The surface that this binder covers is made of a beta strand, neighboring loops and a helical patch. It belongs to TsaE from Similichlamydia, the type 1 ATPase subunit of the tRNA (adenosine(37)-N6)-threonylcarbamoyltransferase complex. The binder, a 70-residue miniprotein, lays its first strand alongside the target's strand and rests a helix against the helical patch.

The target sequence, possibly one domain of the protein: MSLLPGFFQELSTTLSVTSLSPSSVICCFELQQLTDLTSLFLSYLPEKWNSPFWILLVGDMGSGKTTFVRSLAAHVGVETAHSPTFTLLNLHETSRGTLFHFDLFRLQKRQERTDSLEEFLFSPGLKCVEWPTTDLLQQLKQEATVLHWSVVNASVRSLRIDTAQICTT

The starting binder: DDDKKKYRQIEIILFDDDDKLYLKISYYTLSADDDSEKKRLPDKEFTYDEFLKNREEIFEYIKELMAEAN

All structures and binding effects described here are computed predictions, not measurements. Each step makes one or more replacements in the incumbent, the best binder so far, and is compared with it.

## Position 66

What does Met66→Phe do to a binder helix residue that rests on the target's Leu91 and Glu93? The rank stays about the same, so the starting design remains the incumbent. The ring keeps those contacts and also reaches the target's His92 and Thr98, but covering more surface brings no evident benefit here.

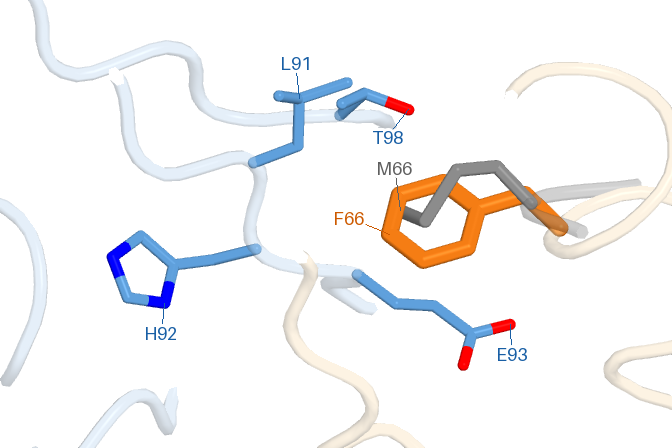
Met66→Phe beside target Leu91, His92, Glu93 and Thr98, with the old side chain in gray, the new one in orange and target residues in blue. These views use one predicted model apiece and draw its polar contacts as dashes; the description keeps to bonds found in a majority of the models.

## Positions 10 and 35

How does the binder take Ile10→Leu together with Asp35→Gln? Ile10 packs on the target's Leu91 and shares a backbone hydrogen bond with it, while Asp35 sits near the like-charged target Glu79. The calculation has no real preference, and neither replacement is kept. Leu10 makes the same contacts as isoleucine, and Gln35 removes the like-charge pairing without finding a lasting partner.

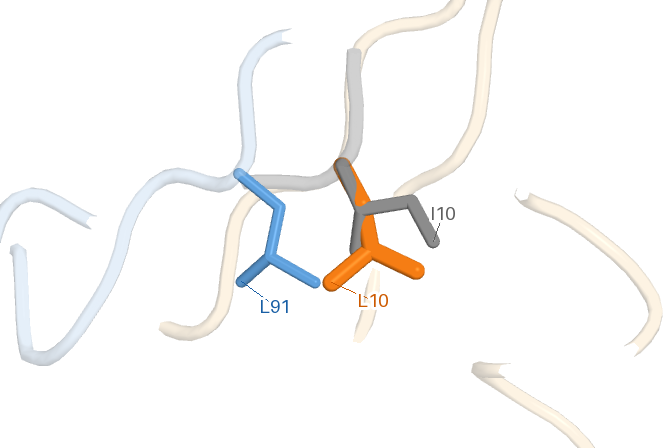
Ile10→Leu next to the target's Leu91.

## Positions 8 and 23

What follows from Arg8→Lys plus Leu23→Arg? The binder's Arg8 holds target Glu93 through backbone hydrogen bonding, packing and a salt bridge, whereas Leu23, on the second strand, only grazes target Leu88. The pair ranks far worse and is dropped. No reliable bound arrangement is predicted, so there are no new contacts to inspect, and this step alone cannot assign the blame.

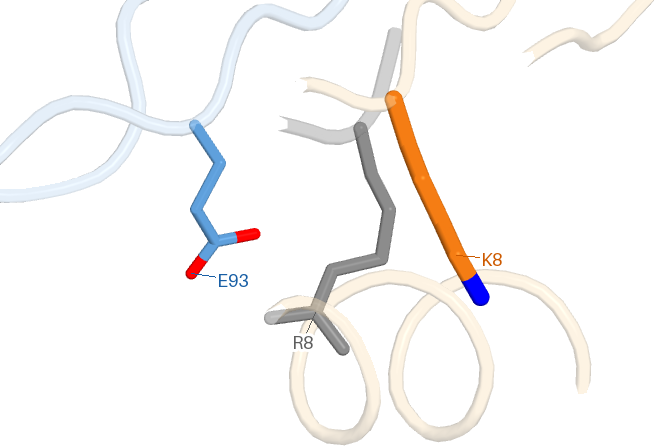
Arg8→Lys with the target's Glu93.

## Position 51

In the binder's helix, Phe51 leans on target Leu117, so what does Phe51→Val do? This variant is far inferior by the score, and phenylalanine stays. Val51 makes no consistent contact with the target, and the binder's Ile13 also loses target Thr87. Valine is probably too short to span the gap, and its branched shape suits helices poorly.

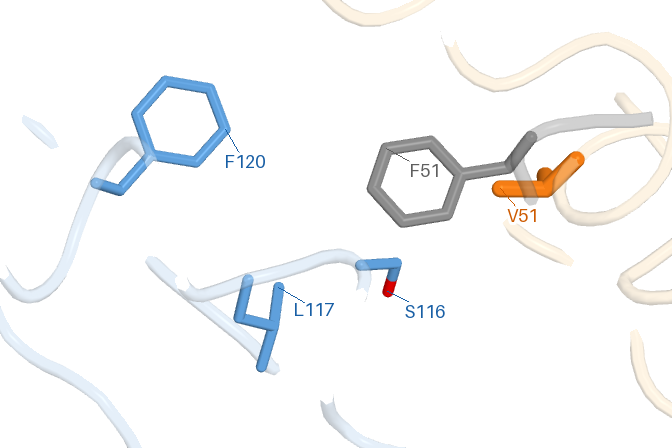
Phe51→Val with target Ser116, Leu117 and Phe120.

## Position 48

What comes of Tyr48→Trp? This binder tyrosine packs on the target's Leu107 and Glu112 and hydrogen-bonds to Ser116 and the backbone of Arg113. The two designs are about level by the score, so the incumbent stands. Tryptophan keeps the packing, extends it to Ser116 and hydrogen-bonds to Glu112 instead. Either large aromatic with a polar group seems to suit this partly polar patch.

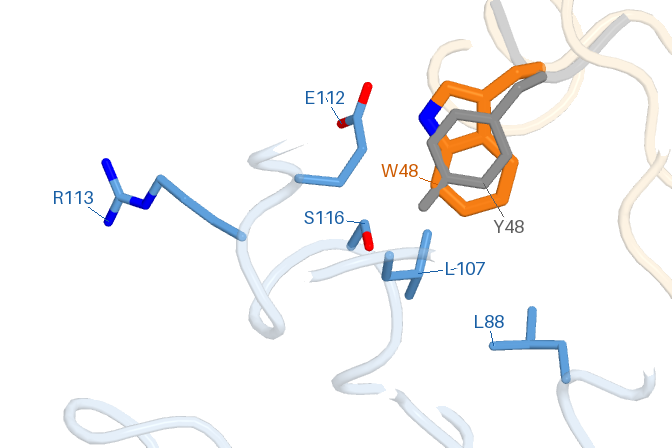
Tyr48→Trp among target Leu88, Leu107, Glu112, Arg113 and Ser116.

## Position 51 again

How does Phe51→Met fare in place of the binder ring that contacts target Leu117? The calculation disfavors it, though less heavily than valine, and it is discarded. Met51 settles on the target's Ser116 and Phe120 and leaves Leu117. Methionine has enough reach, but it may lack the broad, rigid face of an aromatic ring.

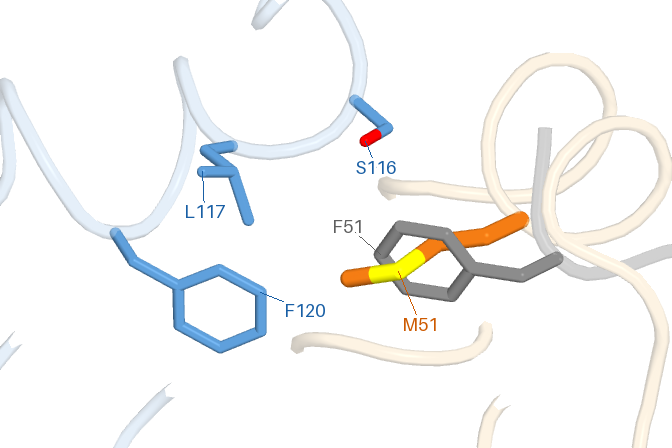
Phe51→Met with the target's Ser116, Leu117 and Phe120.

## Position 8

What happens with Arg8→Leu, at the binder residue that packs, hydrogen-bonds and forms a salt bridge with target Glu93? The design ranks worse and is set aside. Leucine preserves the backbone pairing and packing but cannot make the salt bridge, and farther along the strand the binder's Leu14 loses target Leu88 and Leu107. A hydrophobic side chain is probably a poor neighbor for the acidic Glu93.

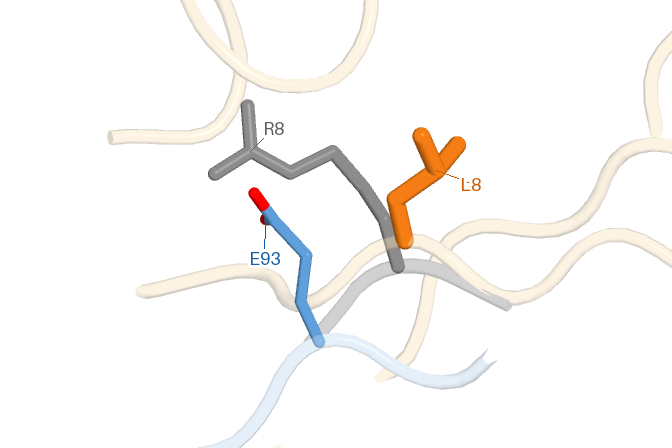
Arg8→Leu beside target Glu93.

## Position 14

Does Leu14→Ile matter? The binder's Leu14 packs on target Leu88 and Leu107, and its backbone hydrogen-bonds to Phe86 and Arg106. The ranking hardly moves, and leucine is retained. Isoleucine keeps the Phe86 pairing and both leucine contacts, while packing on Arg106 in place of that hydrogen bond. This hydrophobic spot appears to accept either shape.

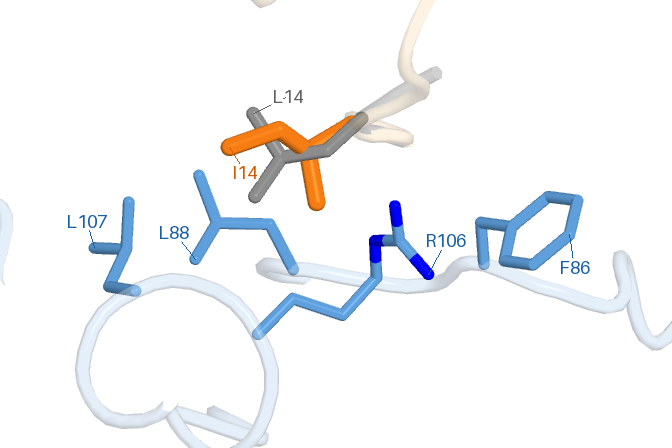
Leu14→Ile among target Phe86, Leu88, Arg106 and Leu107.

## Position 8 again

What does Arg8→Lys do by itself to the binder's hydrogen bonds, packing and salt bridge with target Glu93? The calculation favors it, and this design becomes the incumbent. Lys8 keeps the backbone hydrogen bonding and packing, although no salt bridge appears in this model, so the contacts do not explain the gain. Unlike leucine, lysine does keep a positive charge near the glutamate. The result also points to Leu23→Arg as the likely trouble in the earlier pair, perhaps because it puts a charge in a hydrophobic setting.

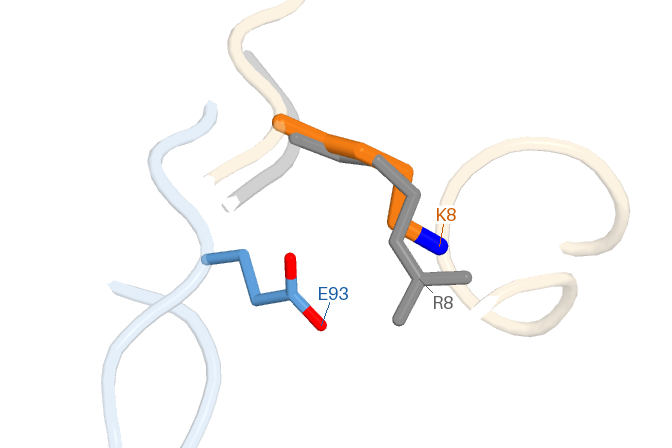
Arg8→Lys next to target Glu93.

## Position 30

The binder's Leu30, on the second strand, only brushes target Glu79, so what does Leu30→Val change? The variant is superior by the score and takes over as the incumbent. Val30 touches Glu79 just as lightly, leaving no explanation at the interface. Valine's preference for strands may help the binder's own fold.

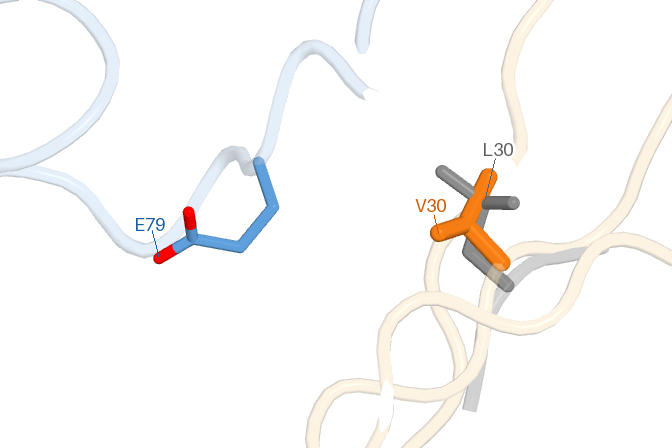
Leu30→Val near the target's Glu79.

## Positions 7 and 51

How do Tyr7→Arg and Phe51→Tyr work together? In the incumbent, Tyr7 makes only glancing contact with target Gly77 and Glu93, and Phe51 packs on target Ser116 and Leu117. The combination ranks better, and both replacements are carried forward.

Arg7 packs on the target's Val78 and hydrogen-bonds to His92. Tyr51 gives up Leu117 but still packs on Ser116 and hydrogen-bonds to its backbone, while the binder's Arg55 gains a hydrogen bond to the backbone of target Asp115. Tyrosine retains the ring that valine and methionine lacked and adds a polar tip. Either replacement could account for the gain, since neither is tested alone.

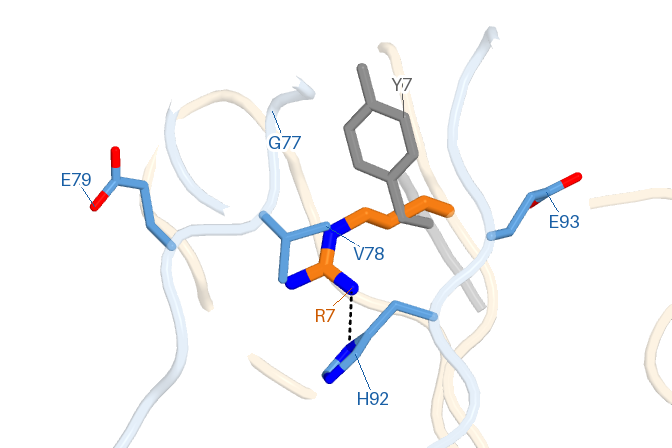
Tyr7→Arg with target Gly77, Val78, Glu79, His92 and Glu93.

## Position 11

What is the effect of Glu11→Gln, where the binder's strand lies against target Pro84 and Asn90? The calculation rates it much like the incumbent, which stays. Glutamine keeps both contacts and adds a hydrogen bond to Asn90. That bond may be worth little because water can satisfy the same groups.

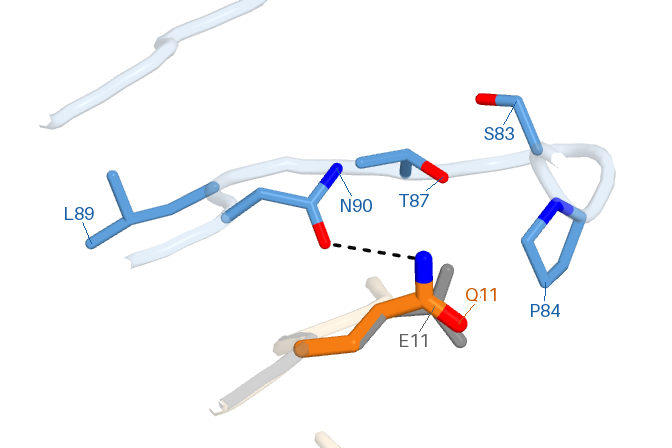
Glu11→Gln with target Ser83, Pro84, Thr87, Leu89 and Asn90.

## Position 62

How does Ile62→Val affect the binder helix where it meets target Phe120? The design ranks about the same and is not adopted. Valine still reaches the target's ring, which suggests that the smaller hydrophobic side chain is enough at this spot.

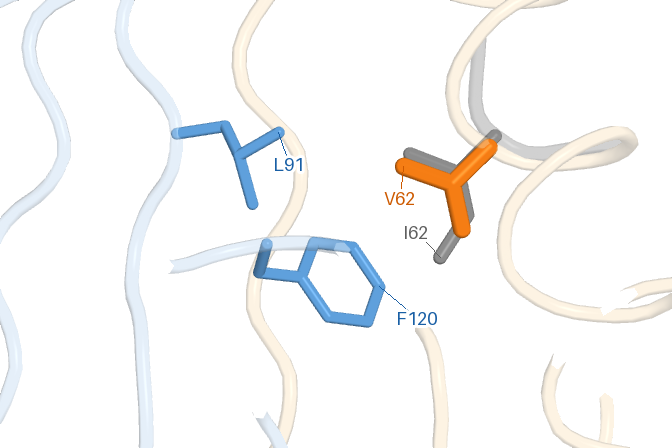
Ile62→Val beside target Leu91 and Phe120.

## Positions 12 and 56

What about Ile12→Leu with Glu56→Lys? The binder's Ile12 pairs through its backbone with target Leu88 and Leu89 and packs on Leu89 and Phe120, while Glu56 scarcely meets target Glu119. By the score there is little to choose, and the incumbent continues. Leu12 reproduces the isoleucine's contacts. Lys56 packs on Glu119 without forming a salt bridge, and the binder's Arg55 loses its hydrogen bond to target Asp115, so small gains and losses may cancel.

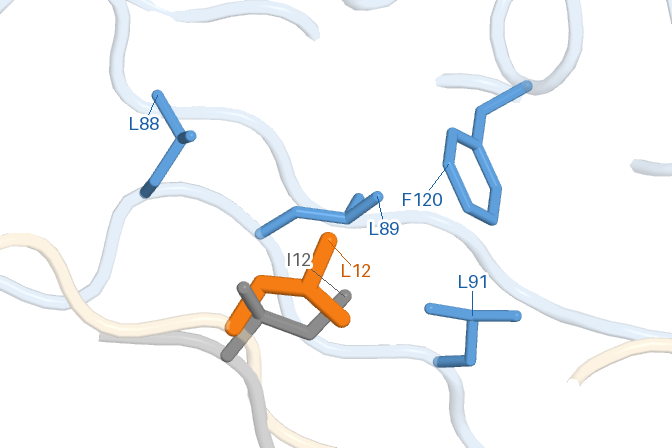
Ile12→Leu among target Leu88, Leu89, Leu91 and Phe120.

## Positions 59 and 70

Where do Phe59→Ser and Asn70→Ser leave the binder? Phe59 covers the target's Glu119, Phe120 and Ser123, and the terminal Asn70 is only just in reach of target Glu93. The pair is inferior by the score, so both are dropped. Ser59 still meets Glu119 and Phe120 but loses Ser123, the binder's Ile12 parts from target Phe120, and Ser70 remains marginal. Losing the large ring is the likelier cause, though the two replacements are not separated.

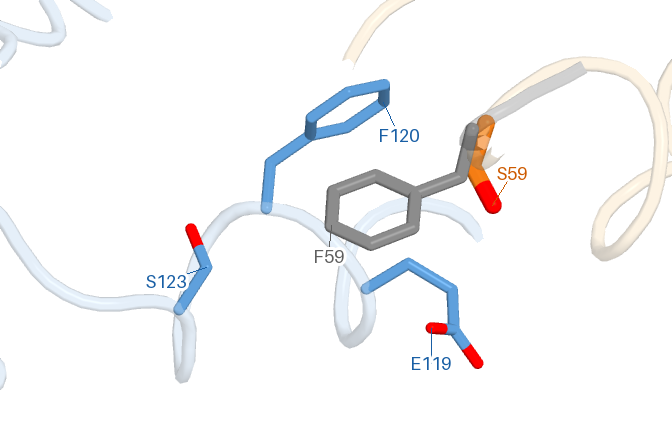
Phe59→Ser with target Glu119, Phe120 and Ser123.

## Positions 16 and 63

What results from Asp16→Glu and Lys63→Met? The binder's Asp16 forms salt bridges with target Arg106 and Arg110, while Lys63 has no regular target partner. The calculation is essentially indifferent, and the incumbent is unchanged. Glu16 bridges only to Arg110, and Met63 lightly touches target Leu91 and Phe100. Keeping a negative charge beside the arginines may matter more than its exact placement.

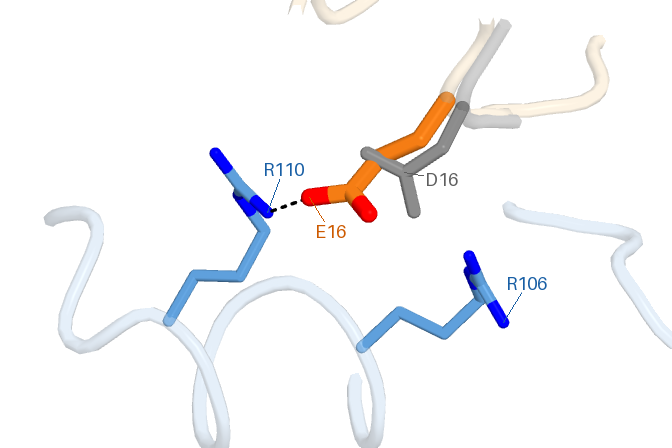
Asp16→Glu with the target's Arg106 and Arg110.

## Position 12

What does Ile12→Asn do to the binder residue that pairs with target Leu88 and Leu89 and packs on Leu89 and Phe120? It is strongly disfavored by the calculation and is not kept. The prediction no longer places the binder on the target with confidence. Since leucine is tolerated here, the likely problem is a polar amide in a hydrophobic pocket, compounded by asparagine's weak preference for strands.

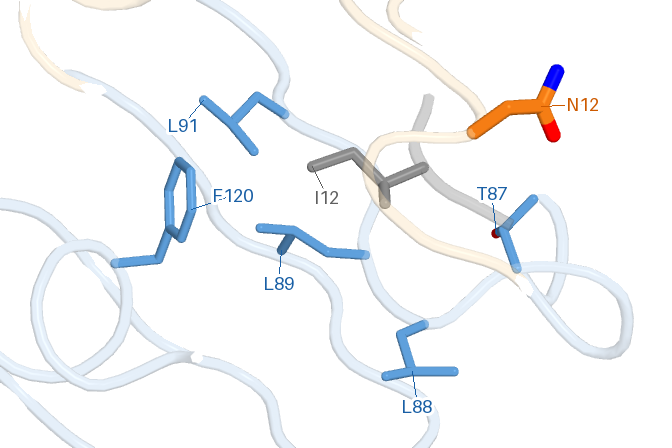
Ile12→Asn among target Thr87, Leu88, Leu89, Leu91 and Phe120.

## The resulting binder

The best design carries Tyr7→Arg, Arg8→Lys, Leu30→Val and Phe51→Tyr. It ranks far better than the start, and its interface is predicted with confidence.

Its sequence: DDDKKKRKQIEIILFDDDDKLYLKISYYTVSADDDSEKKRLPDKEFTYDEYLKNREEIFEYIKELMAEAN

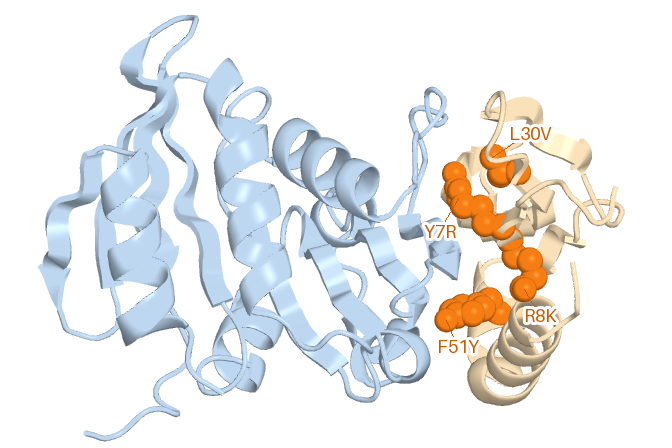
The whole final complex, with the target in pale blue, the binder in pale orange and side chains that differ from the start as orange spheres.

## What this target wants

The predictions favor a binder strand whose backbone, at positions 8, 10, 12 and 14, pairs with the target from Glu93 to Phe86. Binder positions 10, 12 and 14 suit isoleucine or leucine, facing the target's leucines and Phe120. Charges flank this hydrophobic center. Lysine is preferred at binder position 8, where it does form a salt bridge with target Glu93 in the final model, and an acidic residue at 16 complements target Arg106 and Arg110.

On the binder's helix, the predictions favor aromatic rings at 48, 51 and probably 59, covering the target from Glu112 to Ser123, with a modest hydrophobic residue at 62 against Phe120. Tyr51 and Arg7 are favored as a pair, each adding a hydrogen bond, and Val30 is preferred despite its minimal target contact.

The calculations argue against asparagine at binder position 12, valine or methionine at 51 and leucine at 8, and less directly against arginine at 23 and serine at 59. Extra contacts at 11 or 66 bring no clear predicted gain.